The target is a bacterial glutamate racemase: MNGSSIGIMDSGIGGLTVHNHIKALLPRERLIYVADTVYCPYGTKTVEAIRHRCKVITRFLLDQNCKIIVIACNTATAAAIETLRETFRDTLIVGMEPAVKPAVLHTQSGIVGVLATKGTFKGSLYHRTLATFAGQVHVLEQVGEGWVEAVERGAFDTPETEEMVRKTIKPMLDAGVDHLVLGCTHYPFLVPVIRRIAGSGVVIVDPAPAVARRVASLLSEKGWLAGDDSKTGEDLYYSSCKDTSVLPSAVPNTAKGGIINWRPYTFENMS

The starting design was a 71-residue minibinder: DDDDDEDEEDFEEELEYIVQNYNDAKPYLKAFKRYKITEEQFEKYVKIYGGDNPKIRELLEKAYDEYEKER

Modelled complex:
Amino acid sequence: MNGSSIGIMDSGIGGLTVHNHIKALLPRERLIYVADTVYCPYGTKTVEAIRHRCKVITRFLLDQNCKIIVIACNTATAAAIETLRETFRDTLIVGMEPAVKPAVLHTQSGIVGVLATKGTFKGSLYHRTLATFAGQVHVLEQVGEGWVEAVERGAFDTPETEEMVRKTIKPMLDAGVDHLVLGCTHYPFLVPVIRRIAGSGVVIVDPAPAVARRVASLLSEKGWLAGDDSKTGEDLYYSSCKDTSVLPSAVPNTAKGGIINWRPYTFENMS
Amino acid sequence: DDDDDEDEEDFEEELEYIVQNYNDAKPYLKAFKRYKITEEQFEKYVKIYGGDNPKIRELLEKAYDEYEKER
Repeated sequence: MNGSSIGIMDSGIGGLTVHNHIKALLPRERLIYVADTVYCPYGTKTVEAIRHRCKVITRFLLDQNCKIIVIACNTATAAAIETLRETFRDTLIVGMEPAVKPAVLHTQSGIVGVLATKGTFKGSLYHRTLATFAGQVHVLEQVGEGWVEAVERGAFDTPETEEMVRKTIKPMLDAGVDHLVLGCTHYPFLVPVIRRIAGSGVVIVDPAPAVARRVASLLSEKGWLAGDDSKTGEDLYYSSCKDTSVLPSAVPNTAKGGIINWRPYTFENMS
Repeated sequence: DDDDDEDEEDFEEELEYIVQNYNDAKPYLKAFKRYKITEEQFEKYVKIYGGDNPKIRELLEKAYDEYEKER
């Protein structure tokens, strides 16, 4: 198992935010990343469609000898994580939990903002997290309308993107939030814009680093971390869309800028 | 046993928040007390968080020394 790969999936490039943290933390691990580009964005899809896509992609990653599967998508986690754990009972499966807990625990104003997709806000996972932890804290919710689409286009820091982000977060800032929780794995690509608008007095909470730590913790407990004698191949990147020309050729928002060679793959026949 | 996994996930999330937002040992000590961290868990986390980061290792060790004194 210590020579096996870490499998990571998302609807598009948003999961690269989690990928980047895992690679930085566990540089000897080989990563296999899947962008389900044909079905991106998941936030507008039915729960059953998302569950089906997650099952076929998970089976593909297991067939590639992945030792752990990371669902690097908040919407996919909310829709599918329980189903995946039931279907793949002997597999370590890590999802994106809402990062509401640390915001609630550390708020000084008593007002926290959550930015997510409609699918995440409608999910039982998000509501259970809120019910368990929010207490007397005022939780403001905003759907990041158009944010996933802007990130998928690479429009991280255009005037149009800045105005879109400002419109979404300004009401929260005016209400006095001291935390902005990123409830979508695409949204960390927009952090430079968010921080410029929100200023230094607001804590931006990104769950991706904690998810990377969770992966490391689980692999350590199992004794499955890549050893010095492990020869790992290059990281592999798959897309469900045949036309990969719109996908980034380097890992975004990293100083090292690793090269990405996207491999088109059809995930329809996984029986 | 399921409670232990959820508590560990919660601690990991709290620890990452502390690593990103604080520069002293006090928040680590509070987290150790809240989650009743064992010596085995501490040894795991100092490896994960403090491997190539001597500042974080120092804060973790300082907080754990204080935590042991209070137990």

The site combined a largely nonpolar patch, including the target's Pro102, Val203, Val205 and Ala210, with charged residues such as Glu97, Lys101, Arg213 and Arg214. The binder's acidic first helix lay across it, with Tyr17 on the patch, while its third helix met the target around Arg213 and Ser217. Below, residues numbered up to 71 are the binder's, and higher numbers are the target's. All structures and binding effects here are model predictions, and experiments might show otherwise.

## Glu13Met

Glu13, in the first helix, rested against the target's Pro102. Replacing it with methionine was predicted to be helpful, and the change was kept. Met13 retained Pro102 and also reached Ala99, suggesting that this nonpolar spot suited a flexible hydrophobic chain better than a carboxylate.

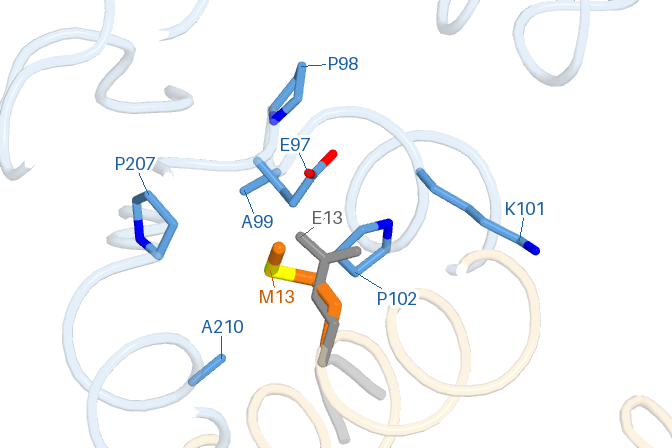
Glu13Met beside Ala99 and Pro102, with the old side chain gray, the new one orange and target residues blue. Throughout, dashed lines are the polar contacts of just the one model drawn; the text counts only contacts that most of the models share.

## Glu16Phe

Glu16 lay against Pro209 and Ala210 and formed a salt bridge with Arg213. Phenylalanine here brought a large predicted loss and was dropped. The variant could not be placed reliably on the target, so its contacts are unknown; the missing charge or the ring's bulk could have been responsible.

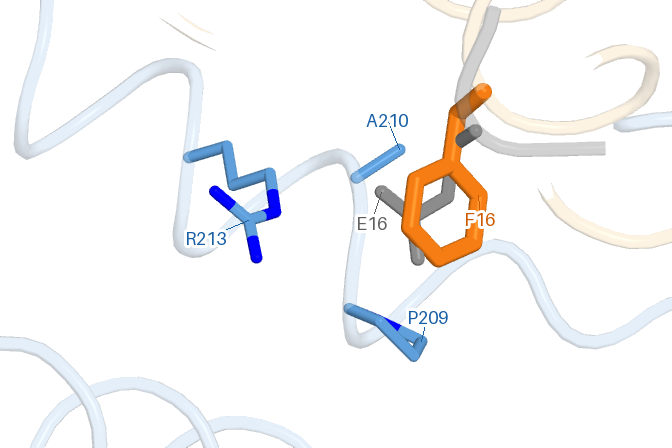
Glu16Phe with the target's Pro209, Ala210 and Arg213.

## Glu9Asp + Glu12Asp + Glu16Phe

This variant repeated Glu16Phe and shortened Glu9 and Glu12, both salt-bridged to Arg214. It scored far below the best design so far. Again no dependable binding geometry emerged. Since Glu16Phe alone had behaved similarly, the aspartates could not be judged.

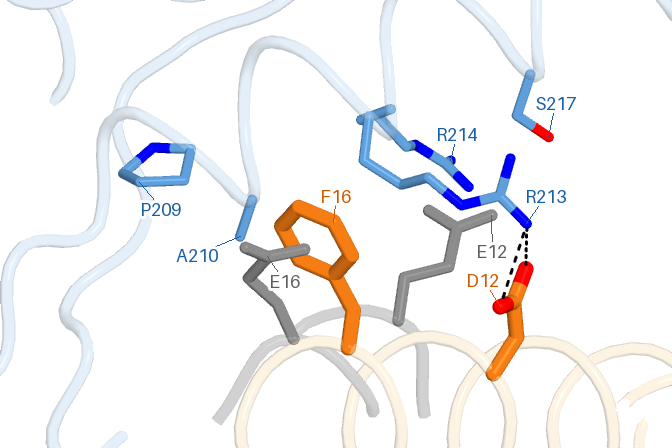
Glu16Phe and Glu12Asp near the target's Ala210, Arg213 and Arg214.

## Glu12Tyr

Glu12 ran alongside Arg214 and paired with its charge. Tyrosine gave a predicted gain and was carried forward. It spread over Ala210, Arg213, Arg214 and Ser217 and hydrogen-bonded to Ser217, which lost its bond to the binder's Lys44. Aromatic rings pack well against arginine side chains, and this broader contact probably outweighed the salt bridge.

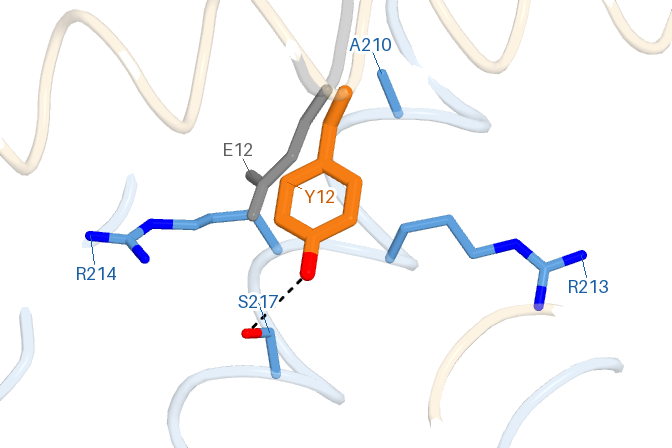
Glu12Tyr among the target's Ala210, Arg213, Arg214 and Ser217.

## Glu9Ser + Tyr12Asp + Ile48Phe

Glu9 touched Arg214 near the like-charged Glu97, Tyr12 made the contacts just described, and Ile48, in the third helix, met Arg213, Ala216 and Ser217. Together the replacements were predicted to be harmful, and none was kept. Ser9 hydrogen-bonded to Glu97 and Phe48 shifted its packing toward Ser220, while Asp12 only grazed Ala210 and Arg214. Losing the tyrosine ring is a plausible cause, though it was not isolated here.

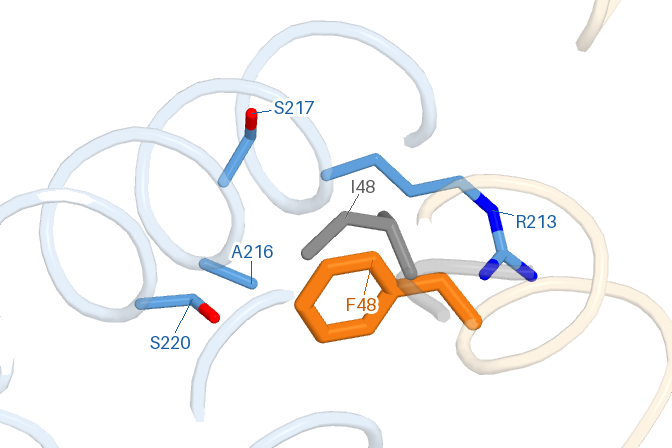
Ile48Phe with the target's Arg213, Ala216, Ser217 and Ser220.

## Asp5Glu

Asp5, early in the first helix, formed a salt bridge with Arg214. Lengthening it to glutamate was predicted to be harmless but offered no advantage, so it was not adopted at this step. Glu5 made the same bridge; apparently either length could reach.

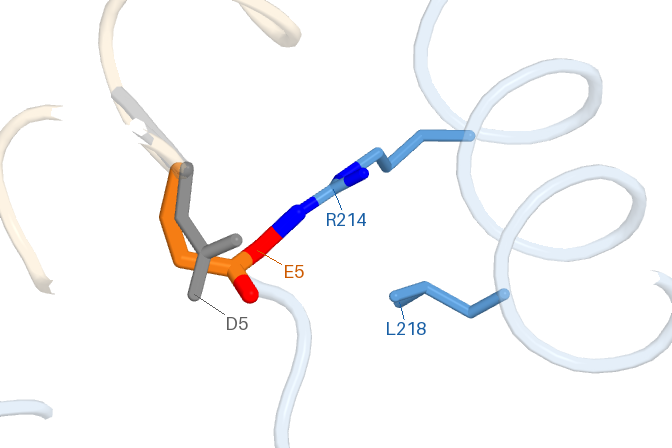
Asp5Glu near the target's Arg214 and Leu218.

## Asn21Arg

Asn21, at the end of the first helix, only brushed Val203. The arginine variant scored about level with the best design so far and was set aside. Arg21 leaned on Val203 and hydrogen-bonded to the Ile204 backbone, but the binder's Tyr22 lost its hold on His106, perhaps cancelling any benefit.

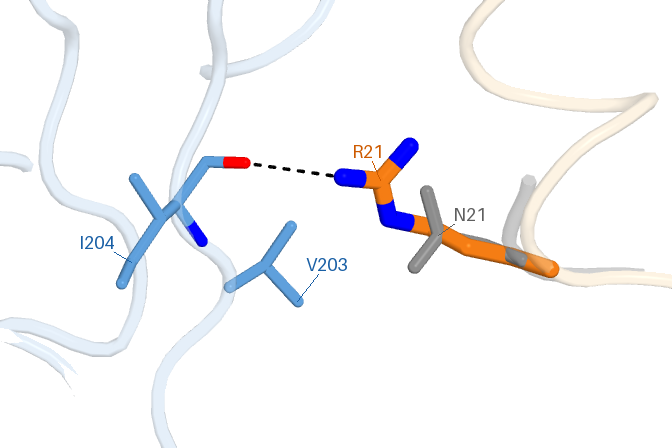
Asn21Arg beside the target's Val203 and Ile204.

## Arg34Phe

Arg34 reached from the second helix to Leu105. Phenylalanine was predicted to be tolerated, without a gain, and arginine stayed. The ring contacted Lys101 instead, seemingly an even trade.

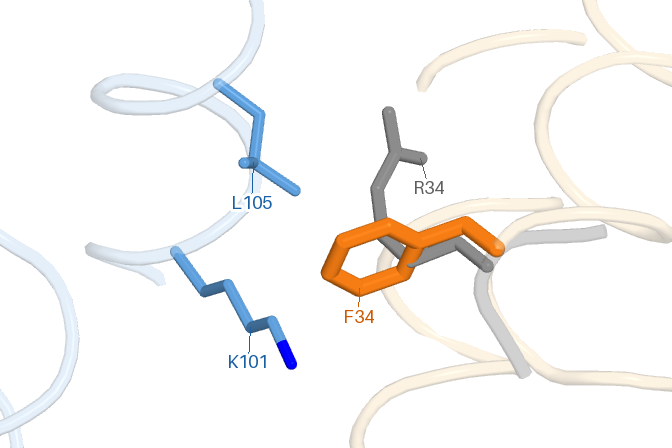
Arg34Phe with the target's Lys101 and Leu105.

## Glu9Met

Glu9 still lay against Arg214, close to the negative charge of Glu97. Methionine was predicted to be advantageous and joined the design. Met9 contacted Ala210, Val211 and Arg214, although the binder's Asp10 slipped off Lys101. The replacement probably both relieved charge repulsion and covered more nonpolar surface.

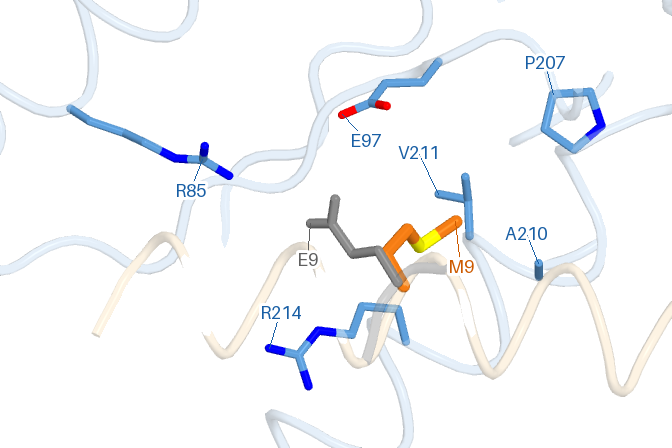
Glu9Met among the target's Glu97, Ala210, Val211 and Arg214.

## Asp1Asn + Asp5Glu + Tyr49Phe

Asp1 had no lasting contact with the target, Asp5 paired with Arg214, and Tyr49, in the third helix, rested on Arg213. The variant scored above the best design so far, and all three replacements were kept. Asn1 remained free, Glu5 and Phe49 kept the same partners, and Tyr12 lost touch with Ala210. These contacts do not explain the gain. Asp5Glu alone had been neutral in an earlier design, and no single replacement can take the credit.

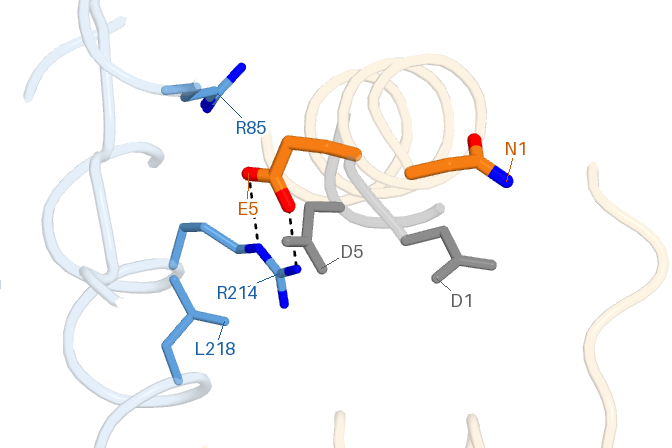
Asp5Glu and Asp1Asn with the target's Arg85, Arg214 and Leu218.

## Val19Met

Val19 sat in the first helix without a regular target partner. Methionine made no appreciable predicted difference and was not retained. It just skimmed Arg213, probably too lightly to matter. Salt bridges from Glu5 to Arg214 and Glu6 to Arg128 disappeared without evident net cost.

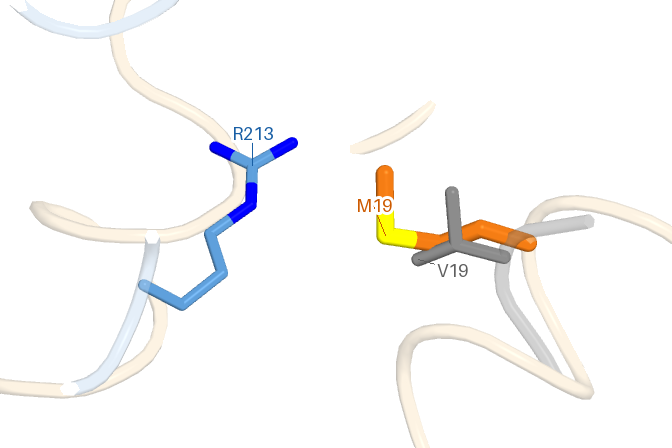
Val19Met near the target's Arg213.

## Arg71Gln

Arg71, the binder's C-terminal residue, did not engage the target. With glutamine the prediction was essentially unchanged, so arginine remained. Gln71 was also clear of the interface, which likely explains the indifference.

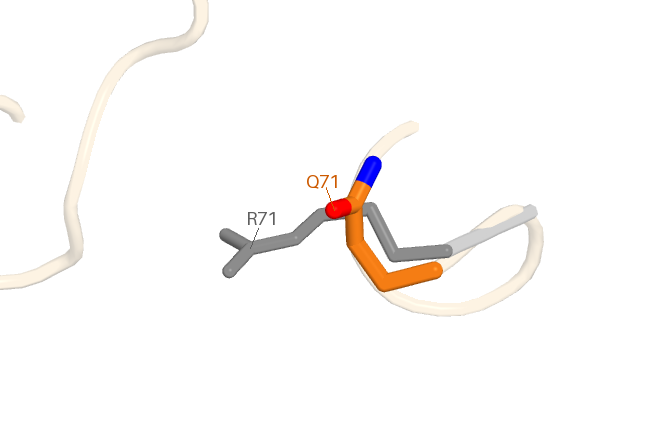
Arg71Gln, with no target residue near enough to draw.

## Tyr45Val

Tyr45 belonged to the third helix but made no persistent target contact. Valine was predicted to be harmless, though no better, and was left out. It did not reach the target either, suggesting that the ring contributed little to the modelled binding.

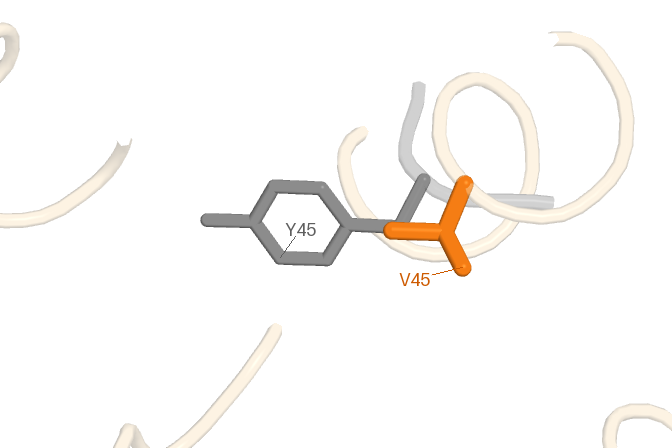
Tyr45Val, with no target residue within drawing range.

## Arg34Tyr

Arg34, still against Leu105, was this time replaced by tyrosine. There was neither a predicted gain nor a loss, and the design stayed as it was. Tyr34 touched both Lys101 and Leu105, and neighbouring Tyr35 picked up Lys101, while Met13 lost Pro102. As with phenylalanine, rearranging the packing here seemed to add little.

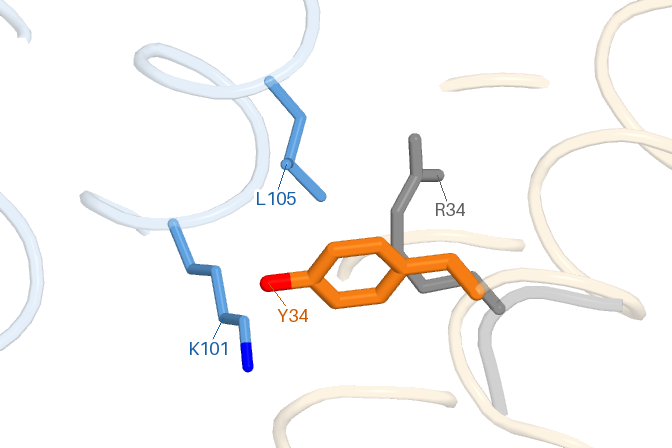
Arg34Tyr beside the target's Lys101 and Leu105.

## Tyr12Arg

Tyr12 now covered Arg213, Arg214 and Ser217 and hydrogen-bonded to the serine. Arginine was predicted to be severely damaging and was discarded. Arg12 kept the hydrogen bond but packed only against Arg214, bringing like charges together. Reduced packing and repulsion probably both contributed.

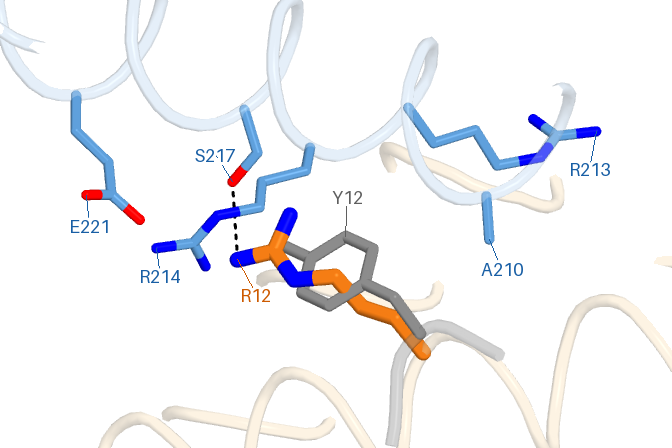
Tyr12Arg with the target's Arg213, Arg214 and Ser217.

## Tyr12Gln

The same tyrosine, spanning Arg213, Arg214 and Ser217, was changed to glutamine. This variant scored far below the best design so far, so Tyr12 stayed. Gln12 hydrogen-bonded to Ser217 and the Arg214 backbone, but its packing shrank to Arg214, and Met13 lost contact with Glu97 and Pro102. Because glutamine is neutral, repulsion could not explain both losses; the missing ring is the likelier common cause.

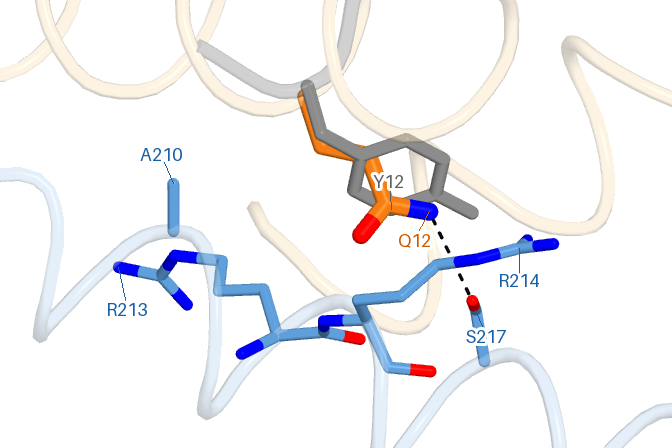
Tyr12Gln beside the target's Ala210, Arg213, Arg214 and Ser217.

## Glu8Phe

Glu8, in the first helix, leaned against Arg214. Phenylalanine produced a large predicted loss and was not kept. Phe8 still touched Arg214, and although Lys47 lost a hydrogen bond to Ser220, the contacts hardly account for so large an effect. An acid may be useful near this arginine even without a direct salt bridge.

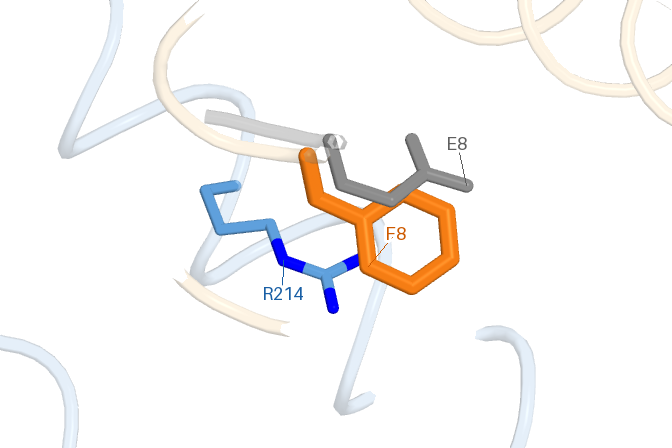
Glu8Phe next to the target's Arg214.

## The resulting design

The best design overall carried Asp1Asn + Asp5Glu + Glu9Met + Glu12Tyr + Glu13Met + Tyr49Phe. It scored far above the starting design, and its interface was predicted with confidence.

Its sequence was: NDDDEEDEMDFYMELEYIVQNYNDAKPYLKAFKRYKITEEQFEKYVKIFGGDNPKIRELLEKAYDEYEKER

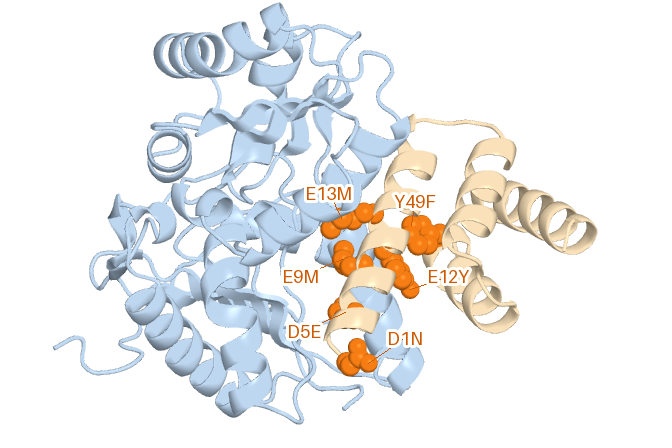
The final complex, with the target pale blue, the binder pale orange and side chains that differ from the start as orange spheres.

## What this target wants

The predictions favor a first helix with a hydrophobic contact face bordered by acids. Methionine suited position 9, against the target's Ala210 and Val211, and position 13, against Ala99 and Pro102. Position 12 did best with tyrosine lying across Arg213, Arg214 and Ser217; hydrogen bonding without the ring was a poor substitute. Tyr17 on the nonpolar patch and Glu14 and Tyr22 at His106 also formed part of the interface, but were never varied. Nonpolar Ile48 and Phe49 supported it at Arg213, though neither position was changed alone.

The predictions also favor keeping glutamate at position 16, paired with Arg213, and at position 8, beside Arg214. They argue against phenylalanine at either position, and against arginine, glutamine and probably aspartate at 12. The replacements tried at 19, 21, 34, 45 and 71 made little difference to predicted binding, even when they added contacts.